A leucine on a strand of the target, ringed by binder side chains, was the most distinctive residue of this site. The target was a fervidolysin-like N-terminal prodomain domain-containing protein from Campylobacterales, possibly just one domain of it. All structures and outcomes here were computed, and none was measured in an assay.

Target sequence: MKIITIFFLLLASFVHASDNYYYQNNKQIKLTPVNSILRGNTNIDYYVNDKKILIGVSDKLIVKFYESSNLQKYLLEFNATVEKVLDVNLYLLKVKDKKSTLDVTNKLSEKEDIEYAHPDFLKTIKQR

Starting minibinder, 75 residues: ERKITISRREARRIIRRVIRQRDYDIDADNFELEEYPVFENDDGSLTIYVTLIDGEDGDIYHRRFDYDRDDDDDD

Computed backbone of the complex, before any changes:
């Protein structure tokens, strides 16, 4: 009985893990939120990455499958739609809420049939 | 918006220029392209969804690059 209680407490702890990160090369890259309450009403959440580069996270993500037979299953699981087919097994997906984008891409990155997944990052600087 | 095909050489040229301007994580002079699907926007600009490999440490980068073709017409 004690082992079951310990497992339940550990599971509850993981539900509240809110580290902001994305996967690159099977490594977690930490994101630090930019604290701007007035800008929090846009369609984009802003962060700085470990190289101090400002990046935006929208409601869109990129996912590459090794083989895409589970695509429809994941669309239902994460309440997502295909925005664009970029190439074979490569999709731009849209989720309902930009606040879920990081969580969804991190969960997708942990699936065995996913080669990679990450937000469709928006960079705010354009040369001209 | 429509998907188009460009050569690997042209893709590399465009991506190197964009990296030099906006992307300090990547060595513009030492990378290999893995994937680069390209879309032409209605205004004639390009959007490129790049997977590339850093030539020194083998790190993989995934980027969306927007490229204004008017820069090609400067010379």

That leucine, target L86, lay against the binder's P37, F39 and Y49. Nearby, binder K3 and E35 formed salt bridges with target D87 and K64. The binder's third strand ran past target Q24, N25, Y116, H118 and D120. Each candidate was made from the best design so far, and its mutations were kept only if it did better.

## Candidate 1: E35T, F39K, Y61W

Predicted binding after E35T, F39K and Y61W was greatly reduced. Binder E35 had paired with target K64, F39 had covered target K84 and L86, and Y61 had rested on target Q24. The candidate could not be placed reliably. A lysine facing target K84 may have been repelled, but the mutations shared the blame.

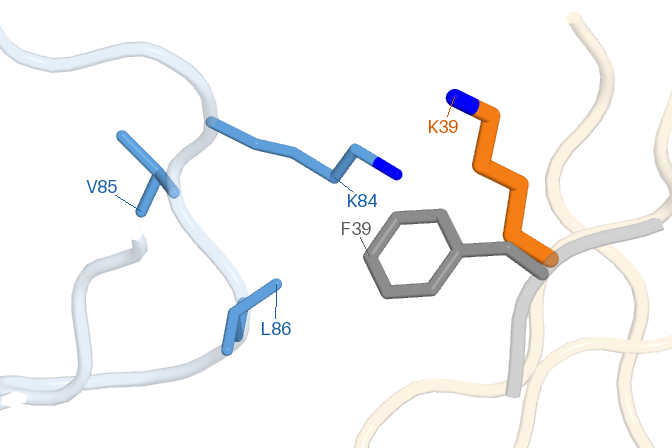
F39K laid onto the earlier pose, with the old side chain gray, the new one orange and target K84, V85 and L86 blue. In every panel, a dashed line is a polar contact in that particular model; the text follows the consensus of the predictions, so the two can differ.

## Candidate 2: Q21R, R22A, R63H

Q21R, R22A and R63H seemed to help modelled binding, and were carried forward. R63, on the third strand, had sat near target K123, so a mostly neutral histidine plausibly eased repulsion. Positions 21 and 22 made little contact before or after. Binder Y24 settled against target K123, which lost its salt bridge to binder D23.

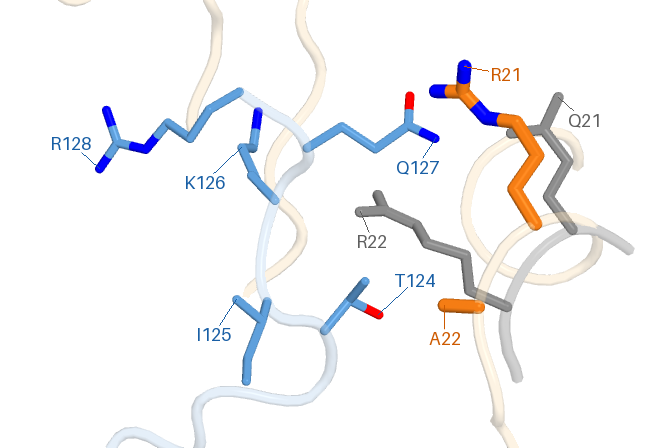
R22A and Q21R beside target T124 to R128.

## Candidate 3: S45T, H62P

S45T with H62P was predicted to reduce affinity. H62 had lain against target Y116 and H118, with a backbone hydrogen bond to the latter. P62 met target F121 instead, and the binder shifted. Proline lacks an amide hydrogen and may have disturbed the third strand. Position 45 had no steady contact either way.

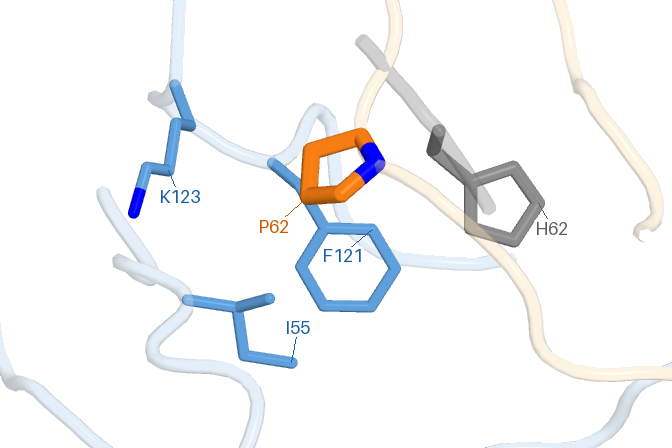
H62P, with the old binder laid onto the new pose, near target I55, F121 and K123.

## Candidate 4: K3F, A22T, H62F

K3F, A22T and H62F made a far worse predicted binder. Loop residue K3 had bonded to the backbone of target L86 and paired with target D87, and a phenyl ring could do neither. F62 still met target Y116 and H118 but lacked the backbone hydrogen bond. New contacts from T22 to target K123 and I125 apparently did not compensate.

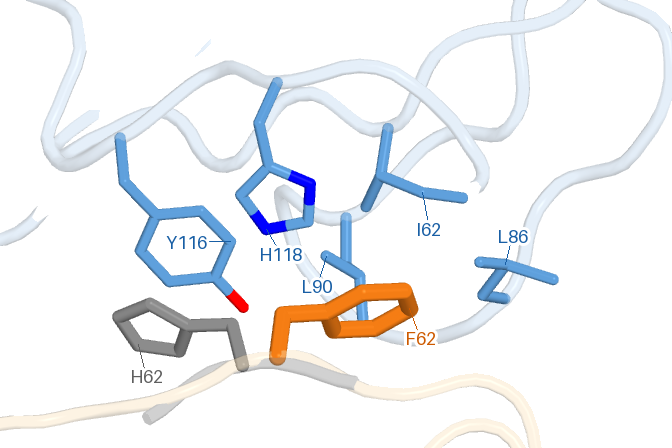
H62F among target I62, L86, L90, Y116 and H118.

## Candidate 5: D23E, D25E, Y49E

Computed binding after D23E, D25E and Y49E fell sharply, leaving no trustworthy pose. In the binder loop, D23 had touched target I53 and D25 had paired with target K51. Y49, on the second strand, had covered target I62 and L86, where burying a carboxylate would probably be costly.

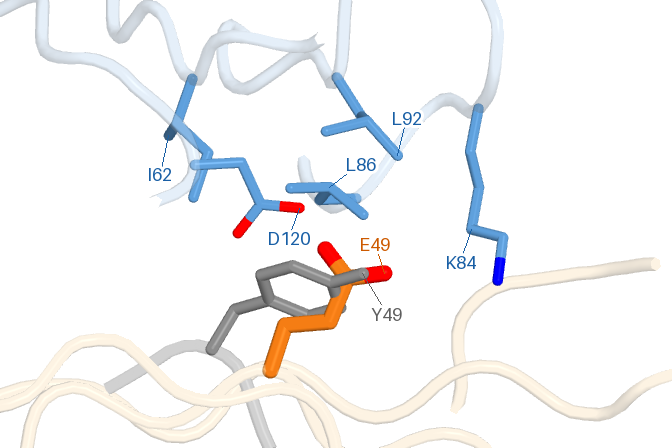
Y49E near target I62, L86 and D120.

## Candidate 6: D59S, H62L

D59S and H62L, both on the third strand, appeared to hurt predicted binding. S59 only grazed target N25, where D59 had rested. L62 kept contact with target Y116 and H118 and reached target I62, but the backbone hydrogen bond disappeared. Extra hydrophobic contact was apparently not enough.

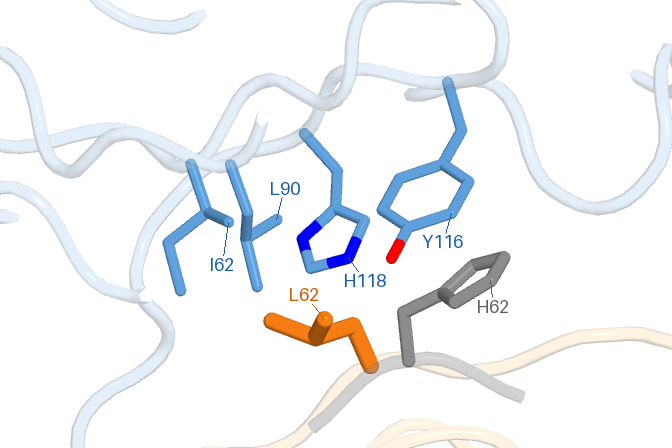
H62L with target I62, L90, Y116 and H118.

## Candidate 7: Y24E, R64N

Y24E with R64N was computed to be affinity-reducing. Loop position 24 exchanged packing against target K123 for a salt bridge to it. On the third strand, the salt bridge from R64 to target D120 became a neutral hydrogen bond. The ion pair gained may have been worth less than the interactions surrendered.

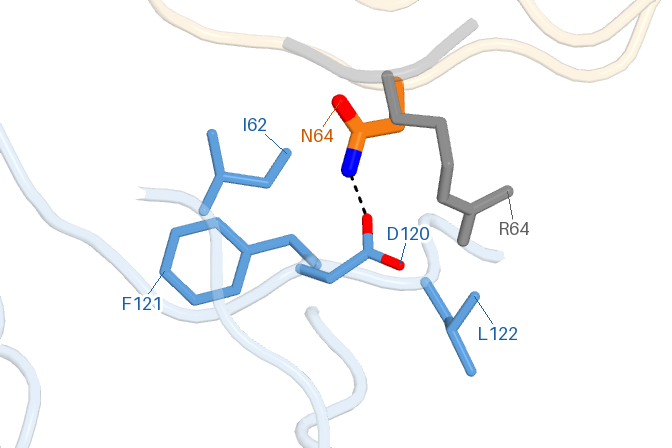
R64N facing target D120, with I62, F121 and L122 of the target nearby.

## Candidate 8: V50A, D57S, Y61H

V50A, D57S and Y61H gave a better predicted binder, which became the best design so far. Y61 had simply leaned on target Q24, whereas H61 hydrogen-bonded to it, a good match for a polar amide. Positions 50 and 57 had no lasting target contact, though they could have contributed through the binder's fold.

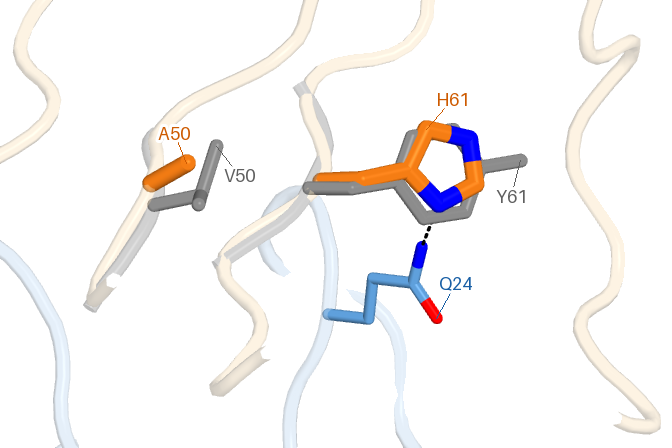
Y61H and V50A, shown with target Q24.

## Candidate 9: R21P, D25S, Y49L

Expected binding after R21P, D25S and Y49L was much reduced, and no dependable pose emerged. R21 had brushed target I125 and K126, D25 had met target K51, and Y49 had covered target I62 and L86. Proline may have distorted the binder's helix, or leucine may have filled the ring's space poorly.

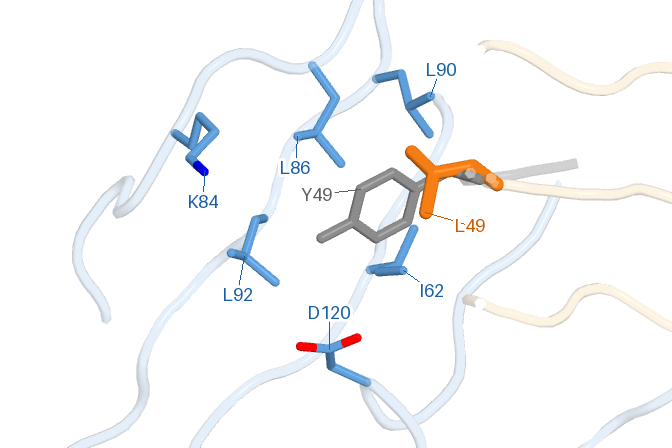
Y49L among target I62, L86, L90 and L92.

## Candidate 10: R21W, A22H, Y49I

R21W, A22H and Y49I seemed to hurt computed binding. W21 and H22 both gained backbone hydrogen bonds to target K126. However, I49 touched target L86 and L90 while leaving target I62, and binder K3 lost its bond to the target backbone. The shorter, branched side chain perhaps could not span the hydrophobic patch.

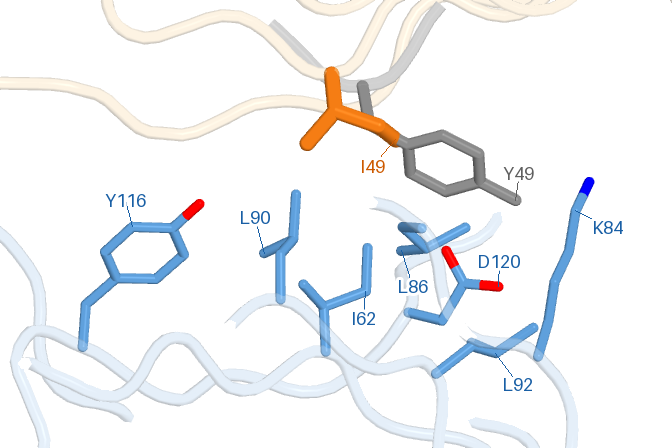
Y49I near target I62, L86, L90 and Y116.

## Candidate 11: P37V, H62S

P37V with H62S was predicted to enhance affinity, and both were kept. V37 stayed against target L86, and valine generally suits a strand better than proline. S62 remained against target Y116 and H118 and hydrogen-bonded to the latter. Farther off, binder D23 gained a backbone bond with target T124, suggesting that the binder had seated more closely.

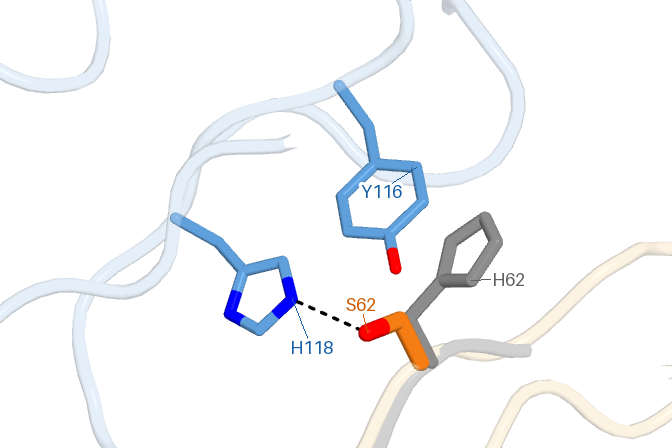
H62S beside target Y116 and H118.

## Candidate 12: F39Q, Y49Q

F39Q and Y49Q produced a much worse modelled binder. Q39 hydrogen-bonded to target K84 but let go of target L86, while Q49 set a polar amide against target I62, L86 and L90. Binder K3 also lost its bond to the target backbone. Glutamines probably covered this greasy surface poorly compared with aromatic rings.

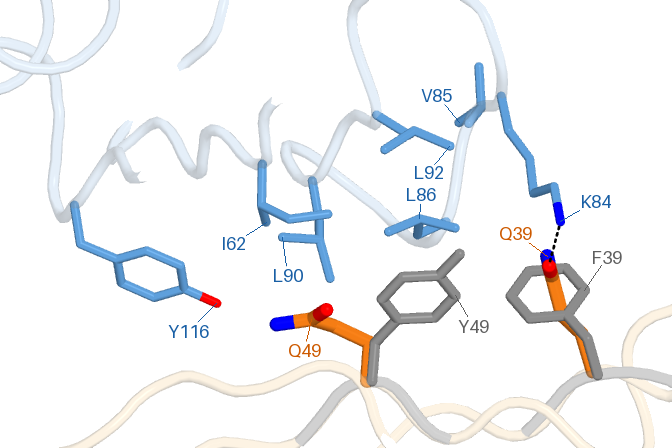
Y49Q and F39Q around target I62, K84, L86 and L90.

## Candidate 13: I19V, Y24H

Predicted binding after I19V and Y24H was reduced. Helix residue I19 had only grazed target K126, and valine lost that touch. H24 lay against target K123 as tyrosine had. These small contact changes did not clearly explain the result.

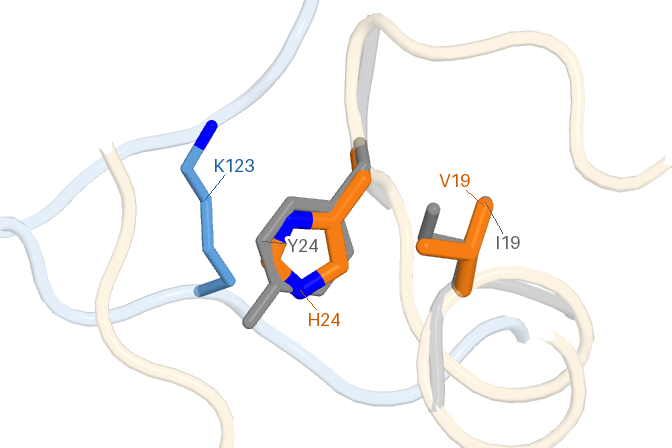
Y24H and I19V, shown with target K123.

## Candidate 14: R21K, T51L, R64Q

R21K, T51L and R64Q appeared to hurt modelled binding badly. R21 had by now formed a backbone hydrogen bond with target K126, which K21 lacked. L51 touched target Y116 as threonine had. Q64 still reached target D120 but could not form the salt bridge, again suggesting that the charge there mattered.

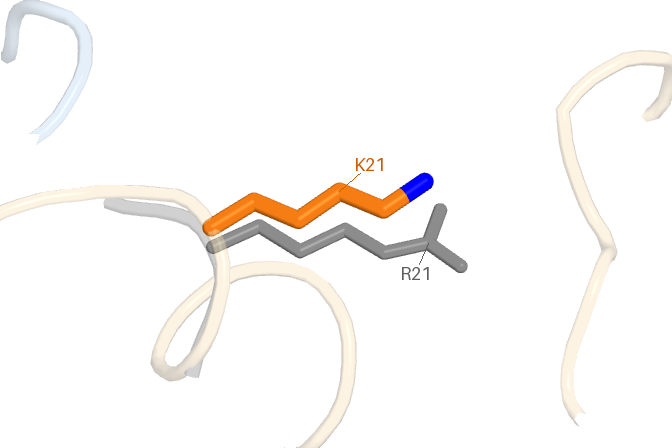
R21K, with no target residue close enough to be drawn.

## Candidate 15: F39Y, H63M

F39Y with H63M was computed to be strongly affinity-reducing. Y39 kept its packing and added hydrogen bonds to the backbone of target V85 and L86, while binder K3 lost its own bond there, perhaps displaced by the hydroxyl. Position 63 remained peripheral, and binder T51 left target Y116. The contacts did not fully account for so large a drop.

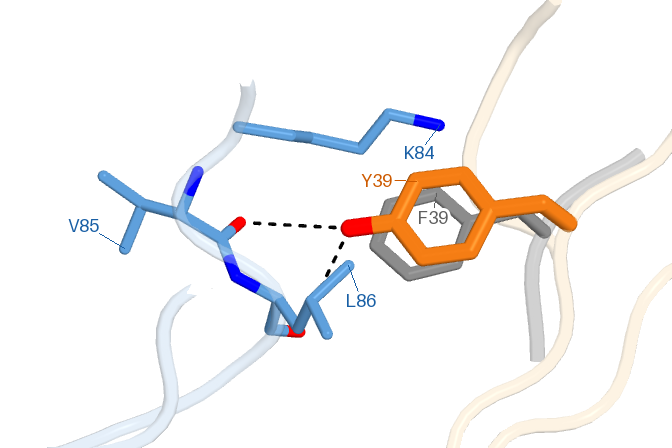
F39Y against target K84, V85 and L86.

## Candidate 16: D23W, D25E

D23W and D25E made a better predicted binder and were carried forward. W23 kept the loop's backbone bond with target T124 and lay against target T124 and K126. E25 traded a salt bridge with target K51 for one with target K123 and hydrogen-bonded to target N49. The broad ring and longer acid plausibly fitted this lysine-rich edge better. D25E had also appeared in candidate 5, so any benefit depended on its company.

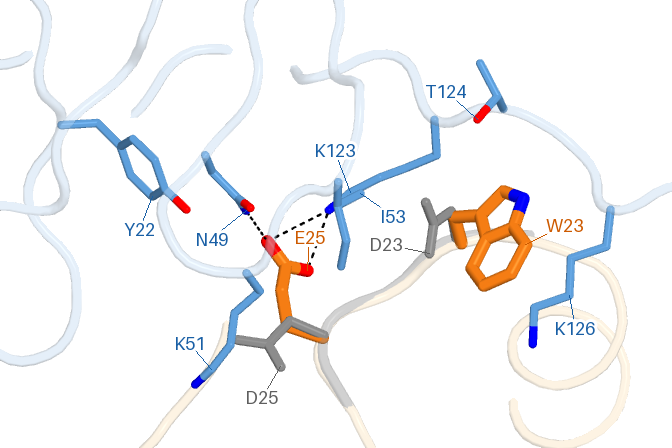
D23W and D25E among target N49, K51, I53, K123, T124 and K126.

## Candidate 17: R21Q, A22N, S62H

Computed binding after R21Q, A22N and S62H dropped steeply. Positions 21 and 22 kept their contacts, but H62 lacked serine's hydrogen bond to target H118. Binder V37, T51 and H61 lost packing against target L86, Y116 and Q24, respectively, as though the bulkier histidine had lifted the sheet.

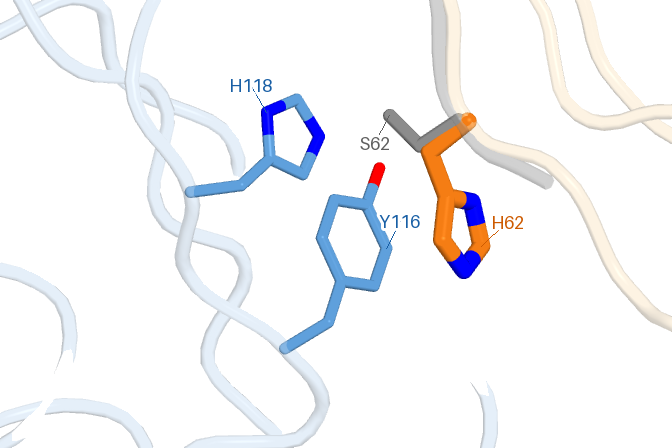
S62H next to target Y116 and H118.

## Candidate 18: R21Y, A22P, S62H

R21Y, A22P and S62H seemed to hurt predicted binding severely. Y21 rested on target I125 but lost the backbone bond to target K126, and P22 only brushed target I53. Binder W23 and E25 lost their bonds to target T124 and K123, possibly because proline reshaped the loop. H62 bonded to target H118 through the backbone, while binder T51 again left target Y116.

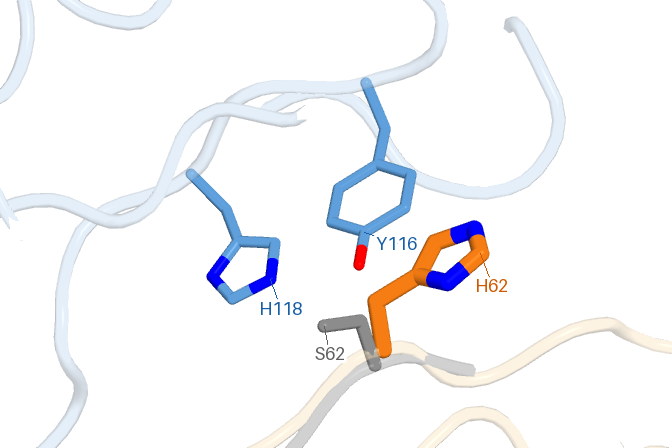
S62H in this candidate, with target Y116 and H118.

## The best design and its interface

Candidate 16 was the best overall, predicted to bind far better than the start. It carried Q21R, R22A, D23W, D25E, P37V, V50A, D57S, Y61H, H62S and R63H.

Final sequence: ERKITISRREARRIIRRVIRRAWYEIDADNFELEEYVVFENDDGSLTIYATLIDGESGDIHSHRFDYDRDDDDDD

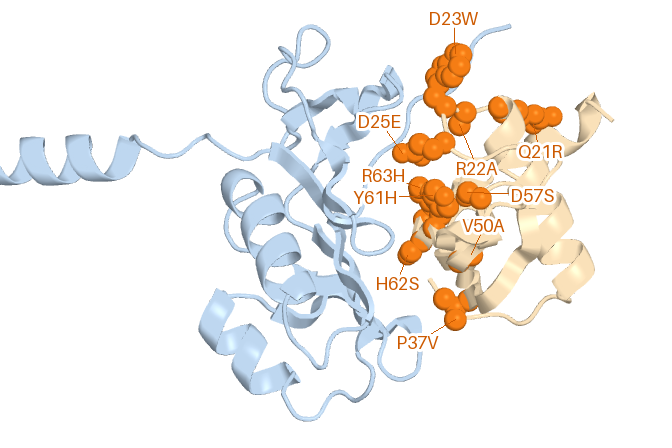
The whole final complex, with the target pale blue, the binder pale orange and the side chains that differ from the start as orange spheres.

Because mutations always came in groups, preferences at single positions remained inferences. The predictions favored hydrophobic cover for target L86 and I62, supplied by binder V37, F39 and Y49 and flanked by K3 pairing with target D87. Every candidate that replaced F39 or Y49 fared worse, even with a similar side chain.

On the third strand, they favored a hydrogen-bonding histidine at 61 for target Q24, a small serine at 62 for target H118, histidine over arginine at 63 near target K123, and a positive R64 for target D120. Along target K123 to K126, they favored backbone hydrogen bonds from binder positions 21 and 23, aromatic W23 and Y24, and an acidic E25.

They disfavored charged or amide side chains on the hydrophobic patch, bulk at 62, loss of positive charge at 3 or 64, and proline at 21, 22 or 62.